# Designing a minibinder against a sulfurtransferase

This site on a sulfurtransferase from an Omnitrophica bacterium mixes exposed backbone, charged side chains and nonpolar patches. A binder has to cover the greasy parts while compensating polar groups for the water they lose. All structures and binding effects described here are computed, not measured.

Target sequence: MPKSFKEFVQEARESGIPEIDAKTLKEKMERGDRFVLIDVRDTEDRENGTIPGAIHLSKGKLELKIADEISDPKEEIVLHCGGGSRSLLAAKSLREMGYENVTSLAGGYRGWKELQ

Starting 77-residue binder: GRRVRLRIVVDGLDPSGRSPIRATIFAEREPDGRTDVRVLIRRASGEIEFYAFIKRVPDPRLRALAREARRRVRRAQ

Predicted complex (target, then binder):
């Protein structure tokens, strides 16, 4: 039987990908922390709103395009999607590529919007 | 030093003239003479209206970015 999506996401979480919530992301912005925020949602999902300052690299293009945006493997990267599951998978993928400081936003855009 | 950090805060009102907002510019000067800039515009409610990270901004453009942030913030009287 193929692994369920839920199981696959849980494995990414258990592999040690750090997560932060929307309150922490807002605090990072307010402190002026140096990081890059990446929205991995599909283009149509962004029609109902975006997190300020996020650059858009859809999950289907992320690994192909990331080096055009980020050349320093030590750069802090925060990835988000709609709810936090796809961004966990994306973070694990970038970690495997050699990006050393990759974090997923728990709750995604929805959690951010609710905090506002 | 390796980096020089500067924080510039402009308090004012939103374009309607009624609601307090704050623009904050965080600038970190790199050894090569260029500046990494983060701009944050926040409402009194706590809502972040605008956030941007711009790497390697030359000094003349830093003034232009500060001016743009001011256009988003109306001066308090």
């Amino acid at each position: 039987m193929p692994k369920s999506f839920k199981e696959f996401v849980q494995e990414a979480r258990e592999s040690g990908i750090p997560e932060i919530d929307a309150k922490t992301l807002k605090e990072k912005m307010e402190r002026g922390d140096r990081f890059v925020l990446i929205d991995v949602r599909d283009t149509e999902d962004r029609e109902n709103g975006t997190i300020p300052g996020a650059i858009h690299l859809s999950k289907g293009k992320l690994e192909l395009k990331i080096a055009d945006e980020i050349s320093d493997p030590k750069e802090e990267i925060v990835l988000h999607c709609g709810g936090g599951s796809r961004s966990l998978l994306a973070a694990k993928s970038l970690r495997e590529m050699g990006y050393e400081n990759v974090t997923s936003l728990a709750g995604g855009y929805r959690g951010w919007k609710e905090l506002q | 030093g390796r980096r020089v950090r500067l924080r510039i805060v402009v308090d004012g009102l939103d374009p309607s003239g009624r609601s307090p907002i704050r623009a904050t510019i965080f600038a970190e000067r790199e050894p090569d003479g260029r500046t990494d800039v983060r701009v944050l515009i926040r409402r009194a409610s706590g809502e972040i209206e605008f956030y941007a990270f711009i790497k390697r901004v030359p000094d003349p453009r830093l003034r232009a970015l500060a001016r743009e942030a001011r256009r988003r913030v109306r001066r308090a009287q």

Each mutant is made from the incumbent, the best design so far, and compared with it. Target residues are labelled as such; all others are the binder's.

## The target's 32–35 loop and its surroundings

Arg38, on strand 3, lies along target Gly32, Asp33 and Arg34, hydrogen-bonding to the backbone of the first two. Is Arg38Tyr better, worse or the same for binding?

Result: Worse, by prediction. No reliable pose emerges. Tyrosine probably cannot reproduce arginine's hydrogen bonds to the loop.

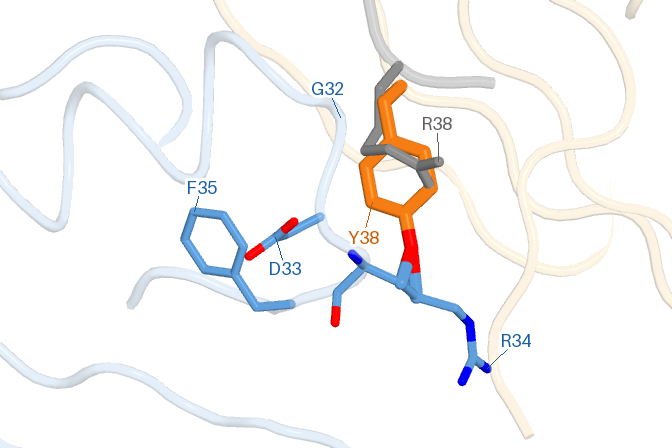
Arg38Tyr beside target Gly32 to Phe35, with the old side chain gray, the new one orange and target residues blue. In every panel, a dashed line is a polar contact in that particular model; some don't hold up in repeat predictions, and the text doesn't count them.

Loop residue Lys55 pairs with target Glu75 but sits near the like-charged target Arg34. Is Lys55Arg predicted to bind more strongly?

Result: No, it appears comparable, and Lys55 stays. Arginine engages the side chain and backbone of target Glu69, apparently an even trade.

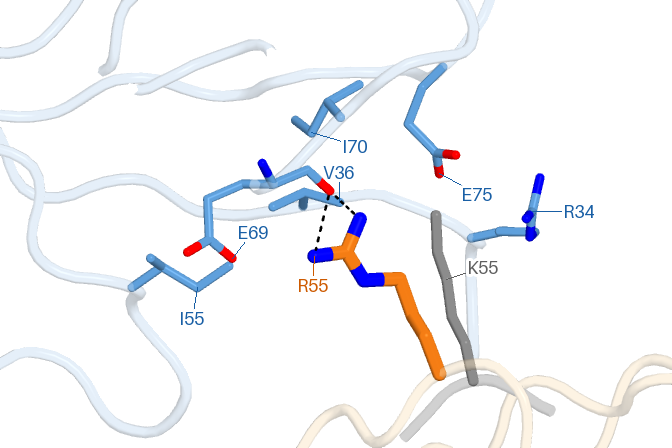
Lys55Arg with target Arg34, Glu69 and Glu75.

Tyr51, on strand 4, touches target Met29 and Pro52 and shares a backbone hydrogen bond with target Gly53. Loop residue Phe53 covers target Arg34 to Val36. Would Tyr51Gln with Phe53Ile disrupt binding?

Result: Yes, predicted binding weakens, with no dependable pose. Lost aromatic surface may be responsible, though neither change is isolated.

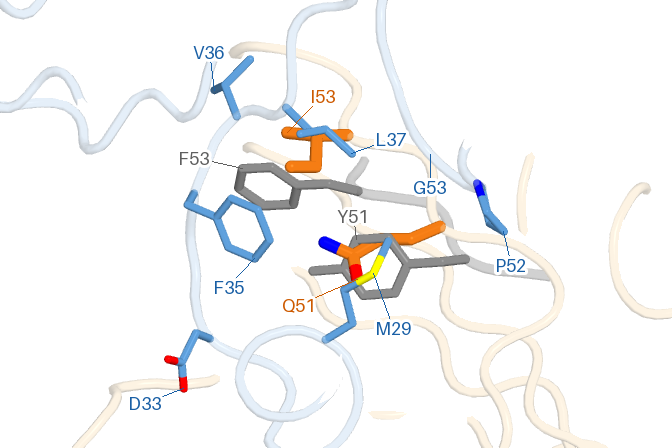
Tyr51Gln and Phe53Ile with target Met29, Phe35, Val36 and Pro52.

Arg38 still holds the target loop's backbone. How does Arg38Leu affect the bound state?

Result: The modelled complex is destabilised and its geometry uncertain. A likely cause is that leucine's side chain cannot donate hydrogen bonds.

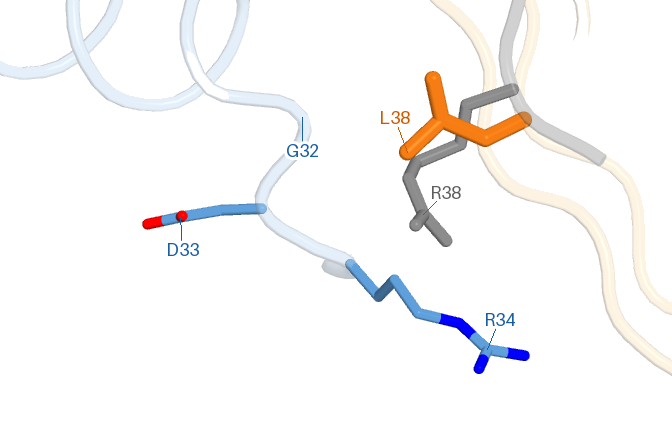
Arg38Leu with target Gly32, Asp33 and Arg34.

Loop residue Arg3 lies near target Arg34, Arg5 on strand 1 bonds to the backbone of target Gly32, and Phe50 on strand 4 grazes target Pro52. Is a mutant with Arg3Asn, Arg5Gln and Phe50Lys better, worse or the same?

Result: About the same in prediction, so it is not kept. Asn3 and Gln5 make no lasting contact, and Lys50 remains marginal. A hydrogen bond to target Asp33 passes from Arg38 to Tyr51, while Phe53 leaves target Val36. The replaced side chains seem dispensable in this pose.

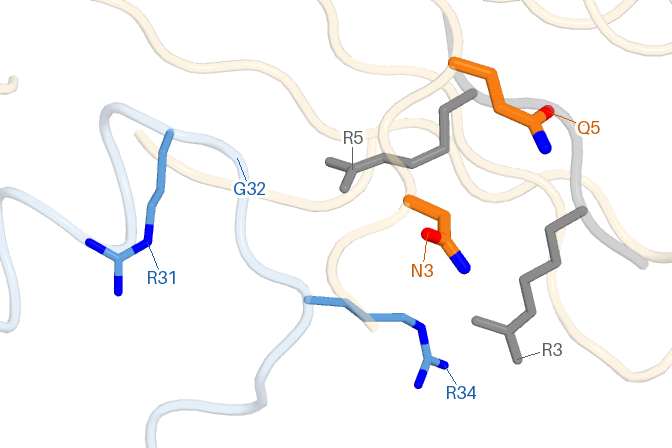
Arg3Asn and Arg5Gln with target Arg31, Gly32 and Arg34.

Arg38Phe puts a ring where arginine meets target Gly32 to Arg34. Is it predicted to bind more strongly?

Result: No, it appears weaker, without a convincing pose. As with tyrosine and leucine, bulk seems a poor substitute for a long, flexible hydrogen-bond donor.

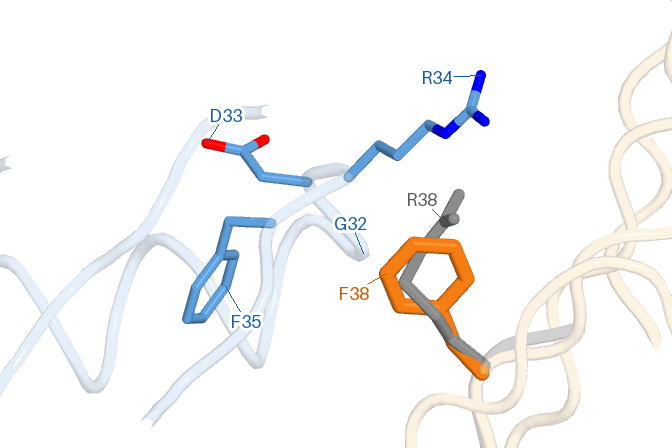
Arg38Phe with target Gly32 to Phe35.

## Across the sheet, from strand 2 to strand 4

Phe26, on strand 2, rests against target Arg31 and Gly32. Would Phe26Val disrupt binding?

Result: No, it greatly enhances predicted binding and becomes the incumbent. Valine only brushes target Gly32, but the binder shifts. Binder Arg34 now pairs with target Asp72, Glu49 meets target Pro52, and Phe50 replaces Tyr51 against target Met29, while Arg5 and Gly46 each lose a hydrogen bond. The gain plausibly comes from this reseating.

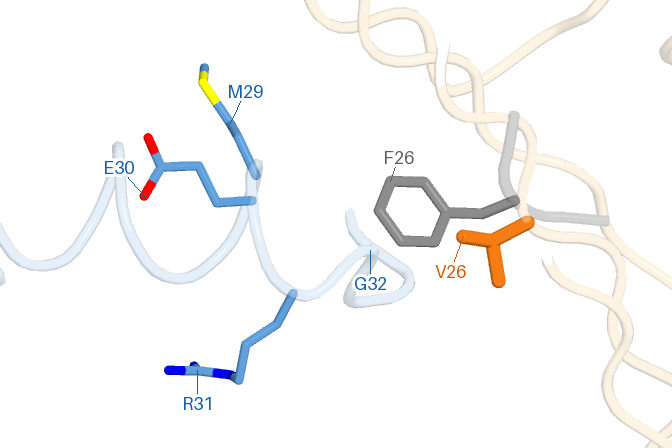
Phe26Val with target Met29 to Gly32.

Asp36, on strand 3, forms a salt bridge with target Arg34, and loop residue Ala52 touches target Val36. What do Asp36Ser and Ala52Ser together do to the bound state?

Result: It is stabilised in the model, and both are carried forward. Ser36 still touches target Arg34, Ser52 adds a hydrogen bond to the backbone of target Phe35, and Arg38's charge no longer sits close to that of target Arg34. These effects may outweigh the lost salt bridge.

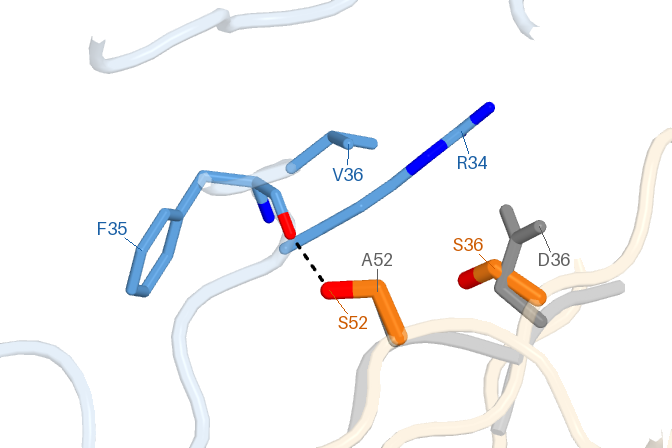
Asp36Ser and Ala52Ser with target Arg34, Phe35 and Val36.

Binder Glu30, on strand 2, pairs with target Arg34. Ile48, on strand 4, nestles against target Lys26, Met29 and Trp112, while Ser52 meets target Phe35 and Val36. Is combining Glu30Gln, Ile48Val and Ser52Tyr better, worse or the same?

Result: Far worse, by prediction, with no trustworthy pose. Lost charge, reduced packing or crowding by tyrosine could each contribute.

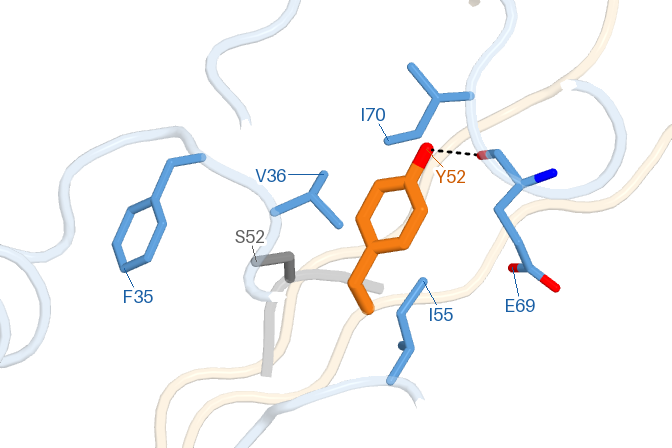
Ser52Tyr with target Phe35, Val36 and Ile55.

Phe50 now lies against target Met29 and Phe35, its backbone bonded to that of target Pro52. Is Phe50Thr predicted to bind more strongly?

Result: No, it appears far weaker and cannot be placed reliably. Threonine is probably too small and polar to cover this patch as the ring does.

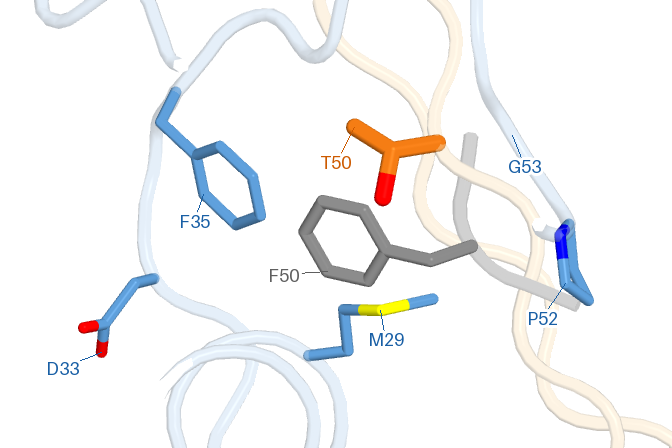
Phe50Thr with target Met29, Phe35 and Pro52.

## Strand 2 and the end of the target helix

Val26 skims target Gly32, binder Glu30 pairs with target Arg34, and Ser52 bonds to target Phe35. Would Val26Phe, Glu30Asp and Ser52Ala together disrupt binding?

Result: No, predicted binding improves, making this the incumbent. Phe26 regains target Arg31 and Gly32, and Ala52 keeps target Val36. The shorter Asp30 gives up the salt bridge, and hydrogen bonds from position 52 and Arg5 disappear. The contacts do not fully explain the gain; phenylalanine's value may depend on pose and neighbours.

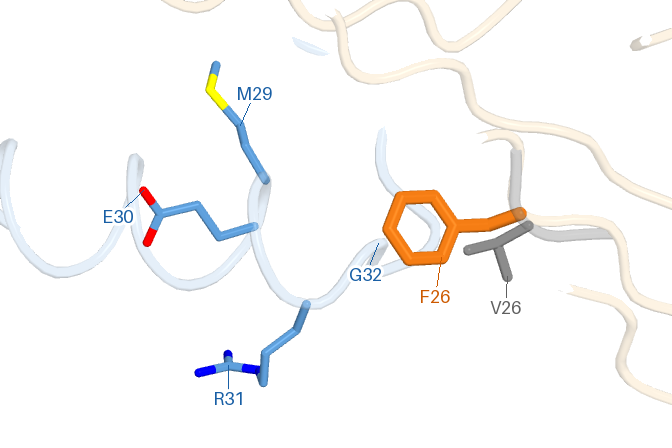
Val26Phe with target Met29 to Gly32.

With Phe26 back against target Arg31 and Gly32, how does Phe26Met affect the bound state?

Result: The computed complex is destabilised. Methionine reaches only target Gly32, and Arg38 slips off target Asp33. In this setting, a flat ring may cover the helix end better than a flexible chain.

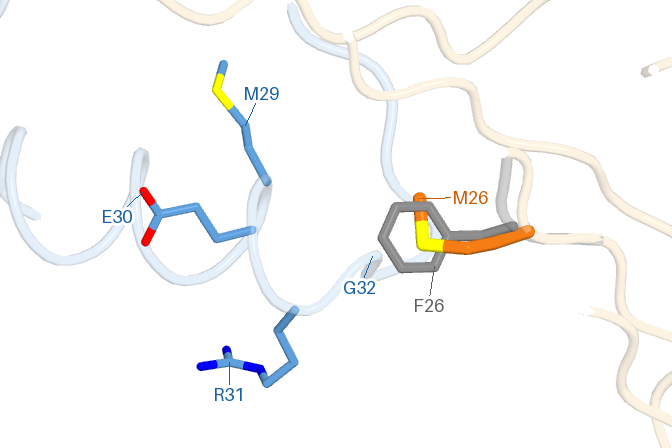
Phe26Met with target Met29 to Gly32.

Phe26 covers that same spot, while Asp30 scarcely reaches target Arg34. Is Phe26Asp with Asp30Ser better, worse or the same?

Result: Far worse in the prediction. Asp26 touches only target Gly32 and Ser30 stays peripheral, although Arg7 gains a bond to the backbone of target Arg31. A carboxylate may be poorly suited to the carbonyls at a helix end, but the two changes are not separated.

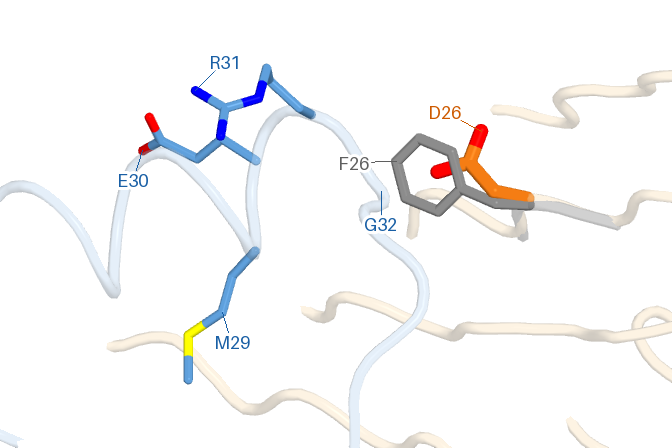
Phe26Asp with target Met29 to Gly32.

## Strands 3 and 4 and the following loop

Arg42, on strand 3, pairs with target Glu30, and Phe50 covers target Met29 and Phe35. Is Arg42Ala with Phe50Met predicted to bind more strongly?

Result: No, it appears much weaker. The salt bridge vanishes, and Met50 keeps both nonpolar partners but loses the backbone bond to target Pro52. Either loss could matter, despite a new bond from Arg38 to target Asp33.

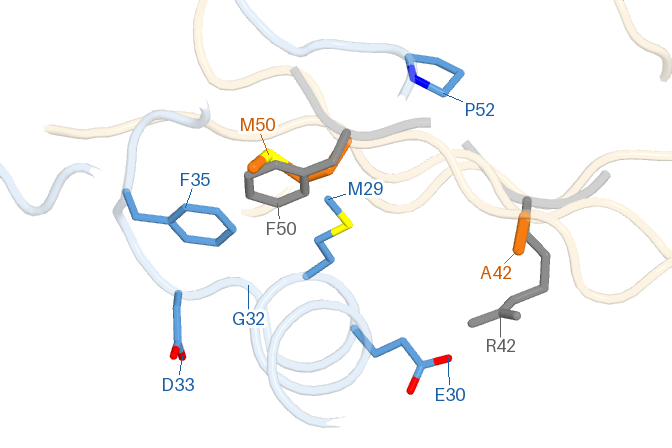
Arg42Ala and Phe50Met with target Met29, Glu30, Phe35 and Pro52.

Arg38 now bonds to the backbone of target Gly32 and stretches along target Asp33 and Arg34. Would Arg38Asn disrupt binding?

Result: Yes, binding is expected to weaken. Asparagine bonds to the backbone of target Gly32 and Asp33 but loses the packing, while binder Arg34 comes against target Arg34. Hydrogen bonds alone seem insufficient, so arginine's length or charge probably matters too.

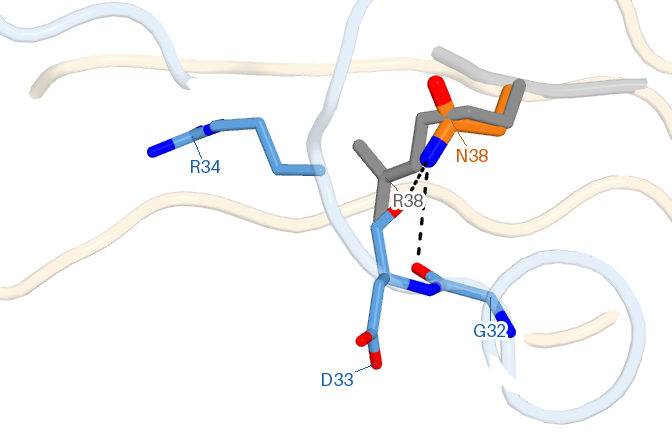
Arg38Asn with target Gly32, Asp33 and Arg34.

In the loop, Phe53 touches target Val36 and Ile55, while Arg56 touches target Ile55 and pairs with target Glu69. How do Phe53Arg and Arg56His affect the bound state?

Result: Its predicted stability is essentially unaltered, and the incumbent stays. Arg53 bonds to the backbone of target Glu69 and pairs with target Glu75, while His56 keeps only target Ile55. New polar contacts, including one from Ser36 to target Arg34, may offset the losses.

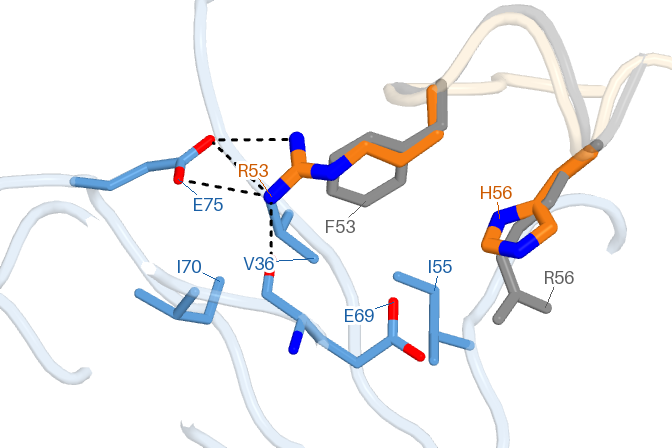
Phe53Arg and Arg56His with target Val36, Ile55, Glu69 and Glu75.

## The whole interface

The best design is the mutant made by Val26Phe, Glu30Asp and Ser52Ala. It is predicted to bind far better than the start, with a confidently modelled interface. Because positions 26 and 52 revert, its only net changes are Glu30Asp and Asp36Ser.

Final sequence: GRRVRLRIVVDGLDPSGRSPIRATIFAERDPDGRTSVRVLIRRASGEIEFYAFIKRVPDPRLRALAREARRRVRRAQ

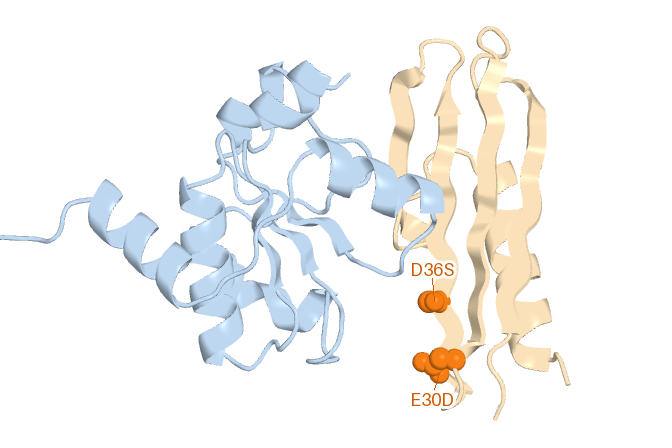
The final complex, with the target pale blue, the binder pale orange and side chains that differ from the start as orange spheres.

The predictions favor arginine at 38, which both bonds to and lies along the target loop; tyrosine, phenylalanine, leucine and asparagine all do worse. In the final pose they favor phenylalanine at 50, over target Met29 and Phe35, with nonpolar Leu40 and Ile48 also meeting that methionine. Keeping Ile48 and the salt bridge from Arg42 to target Glu30 looks prudent, though only combined changes test them.

Position 26 depends on context: valine wins in the starting design, while phenylalanine later beats methionine. Near target Arg34, the favored design has the short Asp30 and neutral Ser36 and does without both original salt bridges. Loop positions 53, 55 and 56 tolerate the polar alternatives tried. The predictions argue chiefly against replacing Arg38, putting a small polar residue at 50 and, less certainly, placing an acid at 26.